The target is the sulfur carrier protein ThiS from Clostridia.

Target sequence: MEIILNGEKEVLSEEKTVLQLLAGLELNPEVVTININGNVVPKGEYAAIKLTNGDEVDVLMFMGGGY

Starting nanobody, numbered sequentially along the chain: QVQLQESGGGLVQAGGSLRLSCAASERISSFLLMGWFRQGPGKEREFAAAIKISDGIAYYADSVKGRFTISRDNDKNTVYLQMNSLKPDDTAVYYCAASRGGIMDSGNENSPDLYWGQGTQVTVSS

The two are predicted to dock like this:
């Protein structure tokens, strides 16, 4: 399956939840902001939301002296 | 080579408003994110606001939510920060930032997809 990850095509070898995507990217779920198709995903939903073919997924981080 | 030019800084009374502008040397549609960081006296540079260029969705630090509004004008290659209800604690140098990726990290100056302006001073008097 294929998604648009941060504006670039990404091929996924298998179905993944948001949490599984983050684990594969080695990103801490507590410090990212996730947007799928224009909707911000609450952190409590990461394990339950499955990515579908053609999803536009933004994995964002805003880091400075605080967050 | 990406160049970001901030303007609109200055001195303002507490409770007042300012509007910052950041003009890019290339079309802003080439970036995933543009935004603003700020550095107050004796403080580390901190995130204030960002906007996803393609759809206009905005993200804010808790300290500025409800008072600051970020927007973009793709035709003018410019991002704006409207700052209302300013407090002395908002006094800082405000830096425009642009990123082709999803990470805006002021602590990593070597980020290859992250670009910074020179900064504009905002001073809020009590």
């Amino acid at each position: 399956m294929e998604i648009i990850l941060n504006g670039e095509k990404e091929v996924l070898s298998e179905e993944k939840t948001v949490l599984q995507l983050l684990a594969g990217l080695e990103l801490n779920p507590e410090v990212v902001t996730i947007n799928i198709n224009g909707n911000v995903v609450p952190k409590g939903e990461y394990a339950a939301i499955k990515l579908t073919n053609g999803d536009e997924v933004d994995v964002l981080m805003f880091m400075g002296g605080g967050y | 080579q990406v160049q970001l030019q901030e303007s609109g800084g200055g001195l303002v009374q507490a409770g007042g408003s300012l509007r910052l502008s950041c003009a890019a040397s290339e079309r802003i549609s080439s970036f995933l994110l543009m935004g603003w960081f700020r550095q107050g006296p004796g403080k580390e540079r901190e995130f204030a606001a960002a906007i996803k260029i393609s759809d206009g969705i905005a993200y804010y630090a808790d300290s500025v939510k409800g008072r600051f509004t970020i927007s973009r004008d793709n035709d003018k290659n410019t991002v704006y920060l409207q700052m209302n209800s300013l407090k002395p604690d908002d006094t800082a140098v405000y830096y425009c930032a642009a990123s082709r990726g999803g990470i805006m990290d002021s602590g990593n100056e070597n980020s290859p997809d992250l670009y910074w302006g020179q900064g504009t001073q905002v001073t809020v008097s009590s």

All the structures and binding outcomes here are computed predictions, not measurements.

## Mutant 1: S106->R

The S106->R mutant was predicted to bind about as readily as the starting nanobody, the first working design. This CDR3 position kept its backbone hydrogen bond to the target's M63. Arginine added contact with target G64, and the nanobody's F37 met M63 and G64, without evident benefit. Serine stayed.

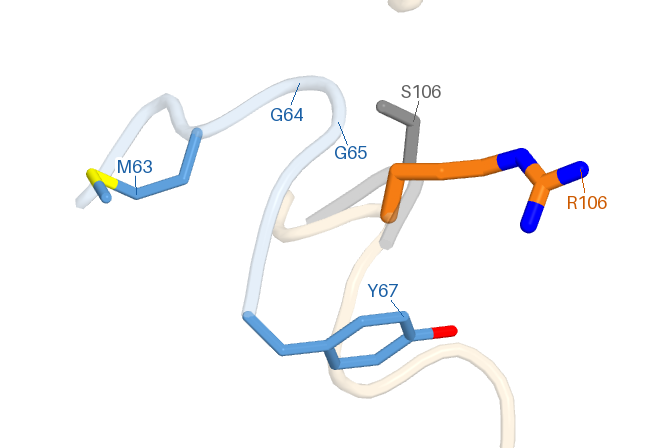
S106->R near target M63, G64, G65 and Y67, with the old side chain gray, the new one orange and target residues blue. Throughout, dashed lines are the polar contacts of just the one model drawn; the text counts only contacts that most of the models share.

## Mutant 2: D105->E and S106->G

Once D105->E and S106->G were in CDR3, predicted affinity was essentially unchanged. Glutamate rested against target M63 as aspartate had, and glycine preserved the backbone bond to it, which needs no side chain. Neither substitution was kept.

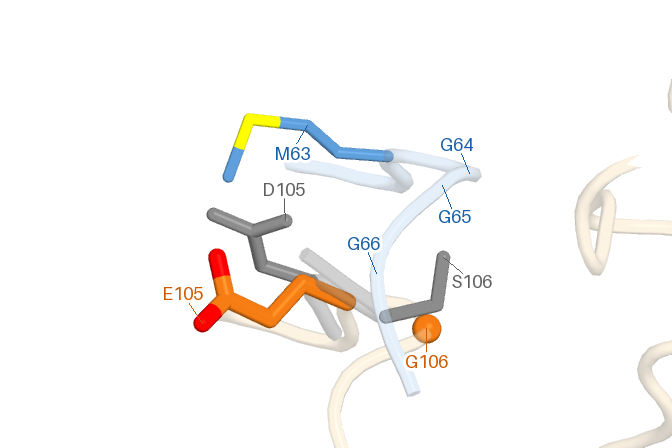
D105->E and S106->G beside target M63, G64, G65 and G66.

## Mutant 3: K52->R

Think of K52->R as a downgrade to predicted binding. The CDR2 lysine had formed salt bridges with the target's E56 and D58, whereas the mutant could not be placed reliably on the target. Arginine keeps the positive charge, so its broader, flatter tip may have been a poor fit. Lysine stayed.

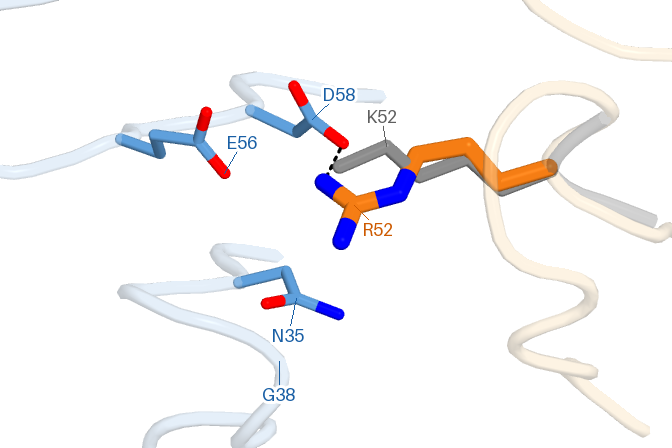
K52->R with target N35, G38, E56 and D58.

## Mutant 4: S106->T

Following S106->T, modelled binding was about the same. Threonine retained the bond to target M63, touched G64 and added hydrogen bonds to the backbone of G65 and G66. This glycine-rich tail is probably flexible, which might limit the value of gripping it. The substitution was not kept.

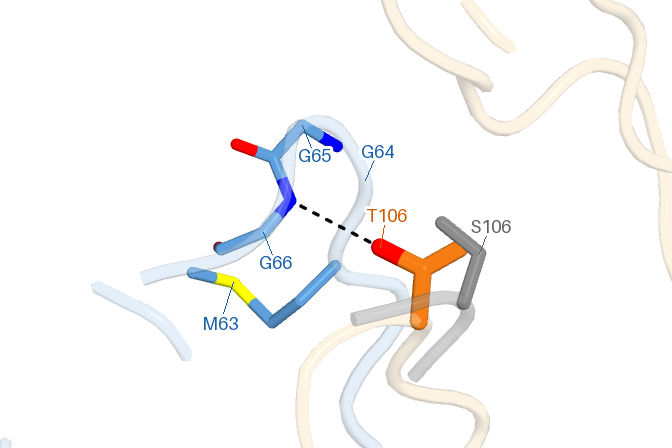
S106->T alongside target M63, G64, G65 and G66.

## Mutant 5: L32->I

The L32->I mutant was predicted to bind less readily than the working design. In CDR1, leucine had rested against the target's N6, but isoleucine only grazed N6 and L60. Branching closer to the backbone may have spoiled that fit. A new contact between nanobody F37 and target M63 did not compensate, and leucine stayed.

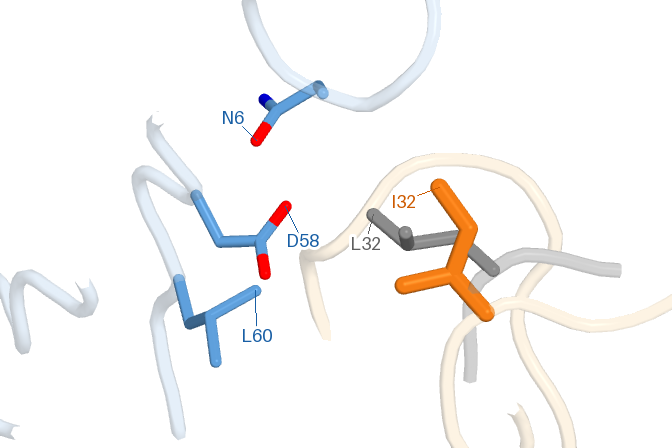
L32->I near target N6, D58 and L60.

## Mutant 6: Y59->S

With Y59->S in CDR2, predicted affinity hardly moved. Tyrosine had lain against the target's T33, L60 and F62 and hydrogen-bonded to N35, while serine touched only F62. The contacts do not explain why losing so much cost so little. Tyrosine was retained.

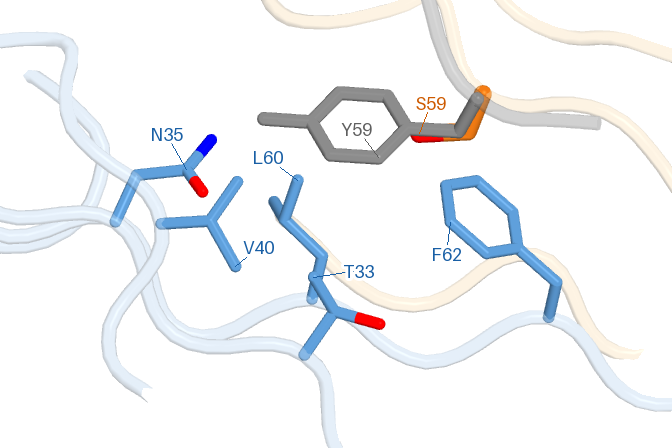
Y59->S with target T33, N35, V40, L60 and F62.

## Mutant 7: I103->V

Consider I103->V a neutral substitution for predicted binding. Both side chains sat against the target's M61, so the slightly smaller hydrophobic group apparently sufficed at this CDR3 position. The working design kept isoleucine.

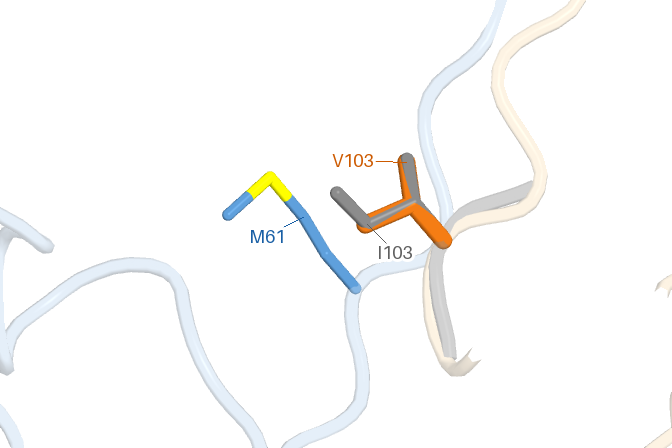
I103->V beside target M61.

## Mutant 8: L33->W and M104->W

After L33->W and M104->W, modelled binding was greatly reduced, and no dependable complex emerged. CDR1's L33 had touched target L60 and F62. CDR3's M104 had also touched F62, while its backbone bonded to M61 and M63. Tryptophan may have overcrowded this hydrophobic patch from either position or both. The pair was discarded.

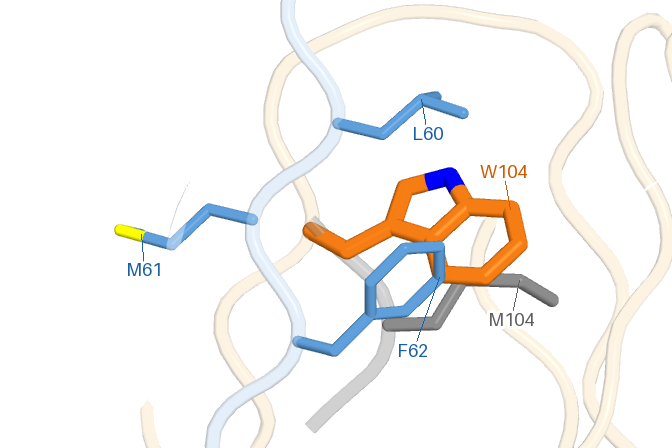
M104->W with target L60, M61 and F62.

## Mutant 9: L33->N and S106->A

The mutant carrying L33->N and S106->A was predicted to bind far less readily, with no trustworthy placement on the target. Asparagine put a polar amide where leucine had met the target's greasy L60 and F62. Since position 106 had tolerated varied side chains, L33->N is the likelier cause, though it was not tested alone. Neither was kept.

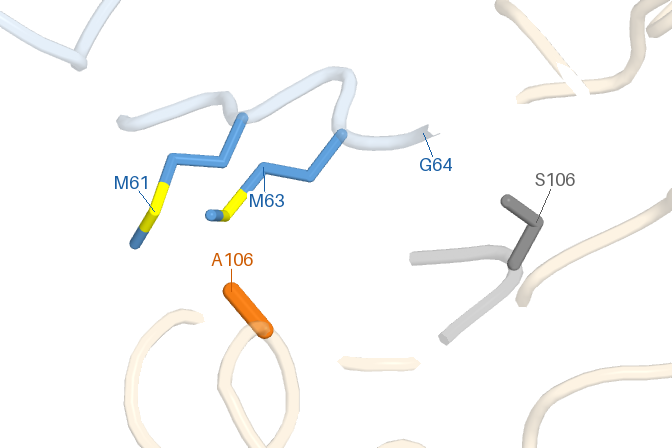
S106->A, laid onto the working design's pose, near target M61, M63 and G64.

## Mutant 10: D55->Q

Once D55->Q was in place, predicted affinity stayed about level. The CDR2 aspartate had only brushed target G38, and the longer, uncharged glutamine skimmed N35, N37, G38 and E56. Such glancing contacts probably contribute little, and aspartate remained.

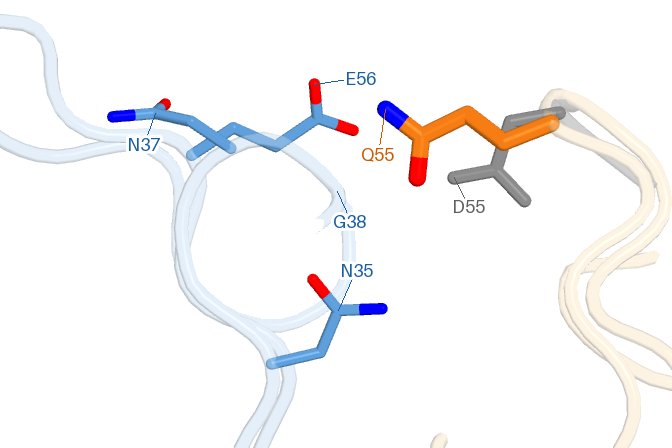
D55->Q near target N35, N37, G38 and E56.

## Mutant 11: Y59->W and D105->L

Together, Y59->W and D105->L were a step down in predicted binding. Tryptophan covered target T33, N35, L60 and F62 but lacked tyrosine's hydrogen bond to N35. Leucine reached M61 as well as M63, and nanobody F37 met M63 and G64. Serine at 59 had lost the same bond harmlessly, so the contacts offer no clear explanation. Both substitutions were dropped.

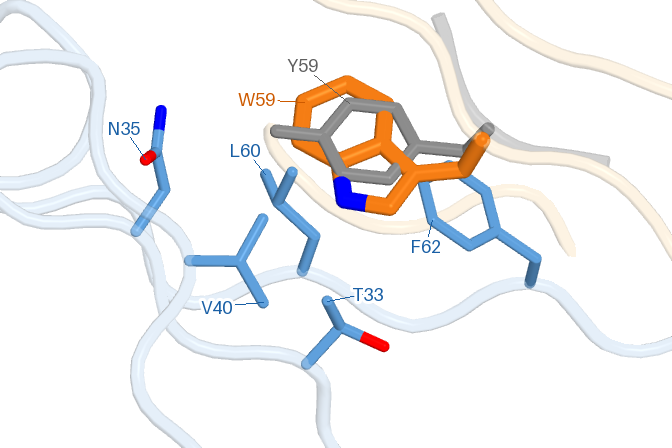
Y59->W with target T33, N35, V40, L60 and F62.

## Mutant 12: L32->R and D55->T

Following L32->R and D55->T, modelled binding was reduced. Arginine stayed against target N6, hydrogen-bonded to its backbone and formed a salt bridge with D58. Threonine had no consistent contact, giving up only aspartate's light touch on target G38. These favorable-looking changes do not account for the decline, and neither substitution can be singled out. Both were set aside.

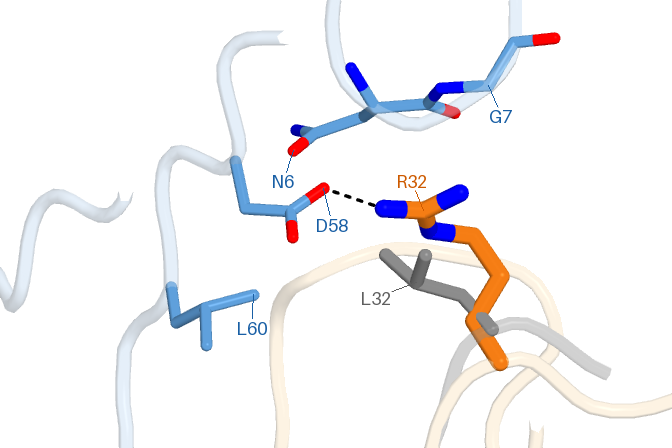
L32->R near target N6, G7, D58 and L60.

## Mutant 13: Y59->G and S106->T

The Y59->G and S106->T mutant was predicted to associate far less readily than the working design, and its position on the target was uncertain. S106->T alone had been neutral, which points to Y59->G. Because serine was tolerated at 59, glycine's flexibility or complete lack of a side chain may have mattered more than losing the ring. The pair was rejected.

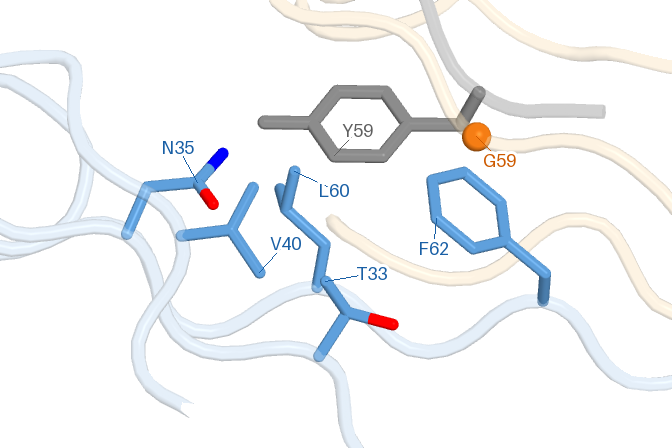
Y59->G with target T33, N35, V40, L60 and F62.

## Mutant 14: L33->Y

With L33->Y in the sequence, predicted affinity was much lower, and no convincing complex formed. This time position 33 was the only change. Given the mutants containing tryptophan and asparagine here, the space beside target L60 and F62 seems to need a side chain both hydrophobic and modest in size. Leucine stayed.

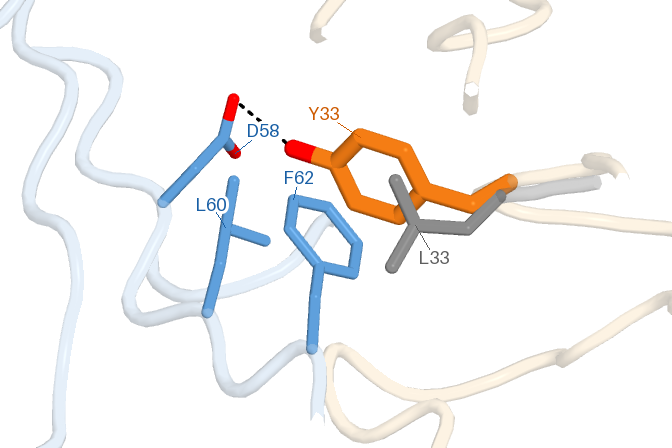
L33->Y near target D58, L60 and F62.

## Mutant 15: I103->G and M104->R

Think of I103->G with M104->R as a large downgrade to predicted binding. The mutant found no reliable arrangement on the target. Glycine removed the side chain that had met target M61, and arginine brought a charge to where methionine had touched F62. Either could have unsettled CDR3's backbone pairing with the target, and neither was kept.

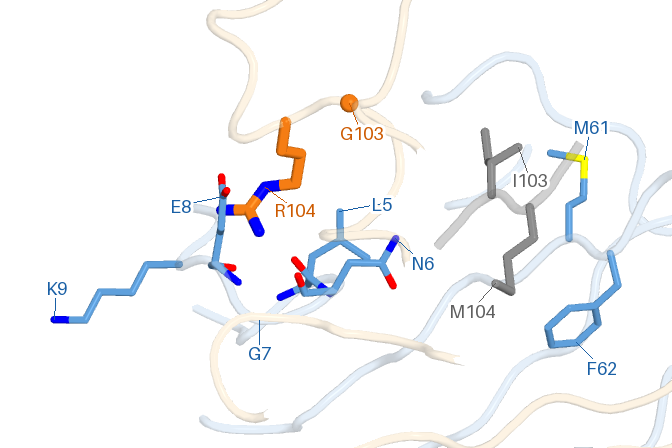
I103->G and M104->R, laid onto the working design's pose, with target L5, N6, G7, E8, K9, M61 and F62.

## Mutant 16: L32->Y and S106->A

Following L32->Y and S106->A, modelled binding was enhanced. Tyrosine kept leucine's contact with target N6, lay against D58, and hydrogen-bonded to D58 and the backbone of G7. Alanine retained the backbone bond to M63 and touched G64, while nanobody L33 lost contact with F62.

A rigid ring with a hydroxyl plausibly suits the polar patch facing position 32, and other changes at 106 had done little on their own. Still, neither substitution was isolated, so the credit belongs to the pair. This mutant became the working design.

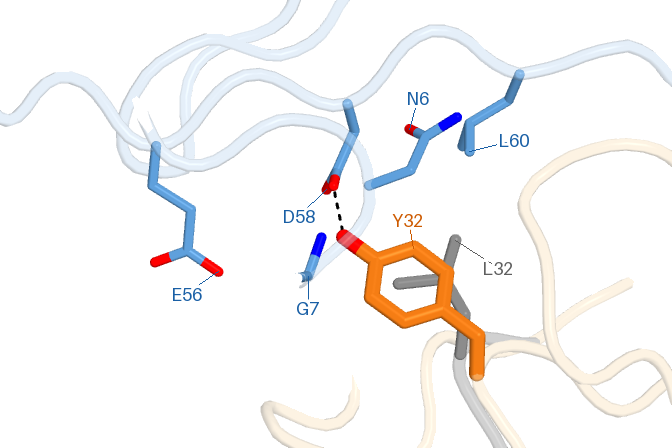
L32->Y with target N6, G7, E56, D58 and L60.

## Mutant 17: I57->Y

The I57->Y mutant was predicted to bind more readily than the new working design. In CDR2, isoleucine had rested against target G38, which has no side chain. Tyrosine met V40 instead, probably a better hydrophobic partner. The substitution was carried forward alongside L32->Y and S106->A.

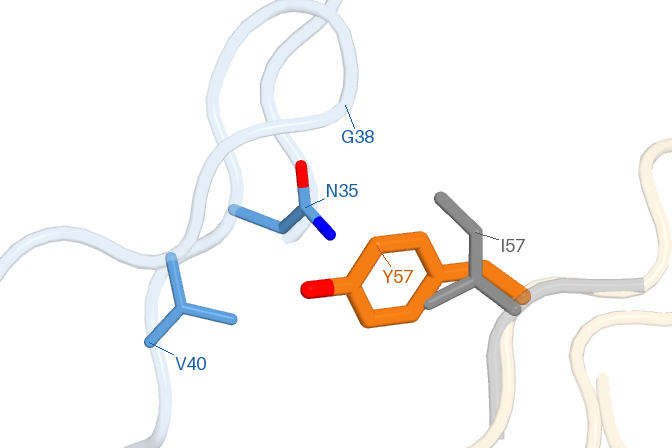
I57->Y near target N35, G38 and V40.

## Mutant 18: L33->W and Y59->Q

Once L33->W and Y59->Q were added, predicted affinity was far lower, with no credible placement on the target. Tryptophan replaced the leucine touching target L60, and glutamine replaced the ring spanning T33, L60 and F62 and bonding to N35. Crowding at 33 would fit the earlier results, though glutamine may also have contributed. Neither was kept.

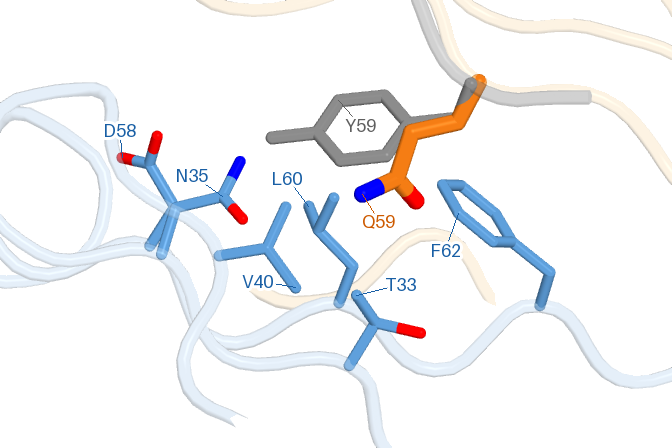
Y59->Q with target T33, N35, V40, D58, L60 and F62.

## What the target wants from a binder

The best design was mutant 17, carrying L32->Y, I57->Y and S106->A. Its predicted binding was far better than the starting nanobody's, with moderate confidence in the modelled interface.

Final sequence: QVQLQESGGGLVQAGGSLRLSCAASERISSFYLMGWFRQGPGKEREFAAAIKISDGYAYYADSVKGRFTISRDNDKNTVYLQMNSLKPDDTAVYYCAASRGGIMDAGNENSPDLYWGQGTQVTVSS

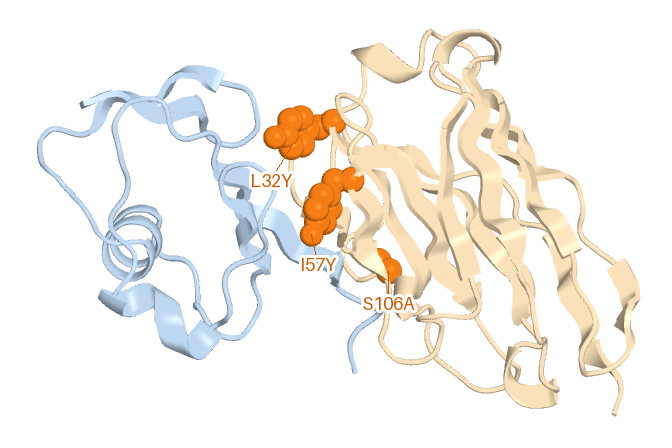
The final complex, with the target pale blue, the nanobody pale orange and side chains that differ from the start as orange spheres.

The predictions favor a binder that pairs its backbone with the target's M61 and M63, as CDR3's G102, M104 and A106 did, and surrounds target L60, M61 and F62 with hydrophobic side chains. On the nanobody, that meant leucine at 33, isoleucine or valine at 103 and methionine at 104, supported by F47, A50 and Y59. Framework residues E44 and R45 met the target's G65.

Around that core, the models favor lysine at 52 for the target's acidic E56 and D58, tyrosine at 57 against V40, and tyrosine at 32, tested only with alanine at 106, for N6, G7 and D58. Position 106 was permissive, and mild changes at 55 and 105 made little difference.

The predictions argue against bulky or polar replacements at 33, arginine at 52, isoleucine at 32, glycine at 59, and glycine at 103 combined with arginine at 104. Extra contacts alone were a poor guide, since several mutants gained them with no improvement in predicted binding.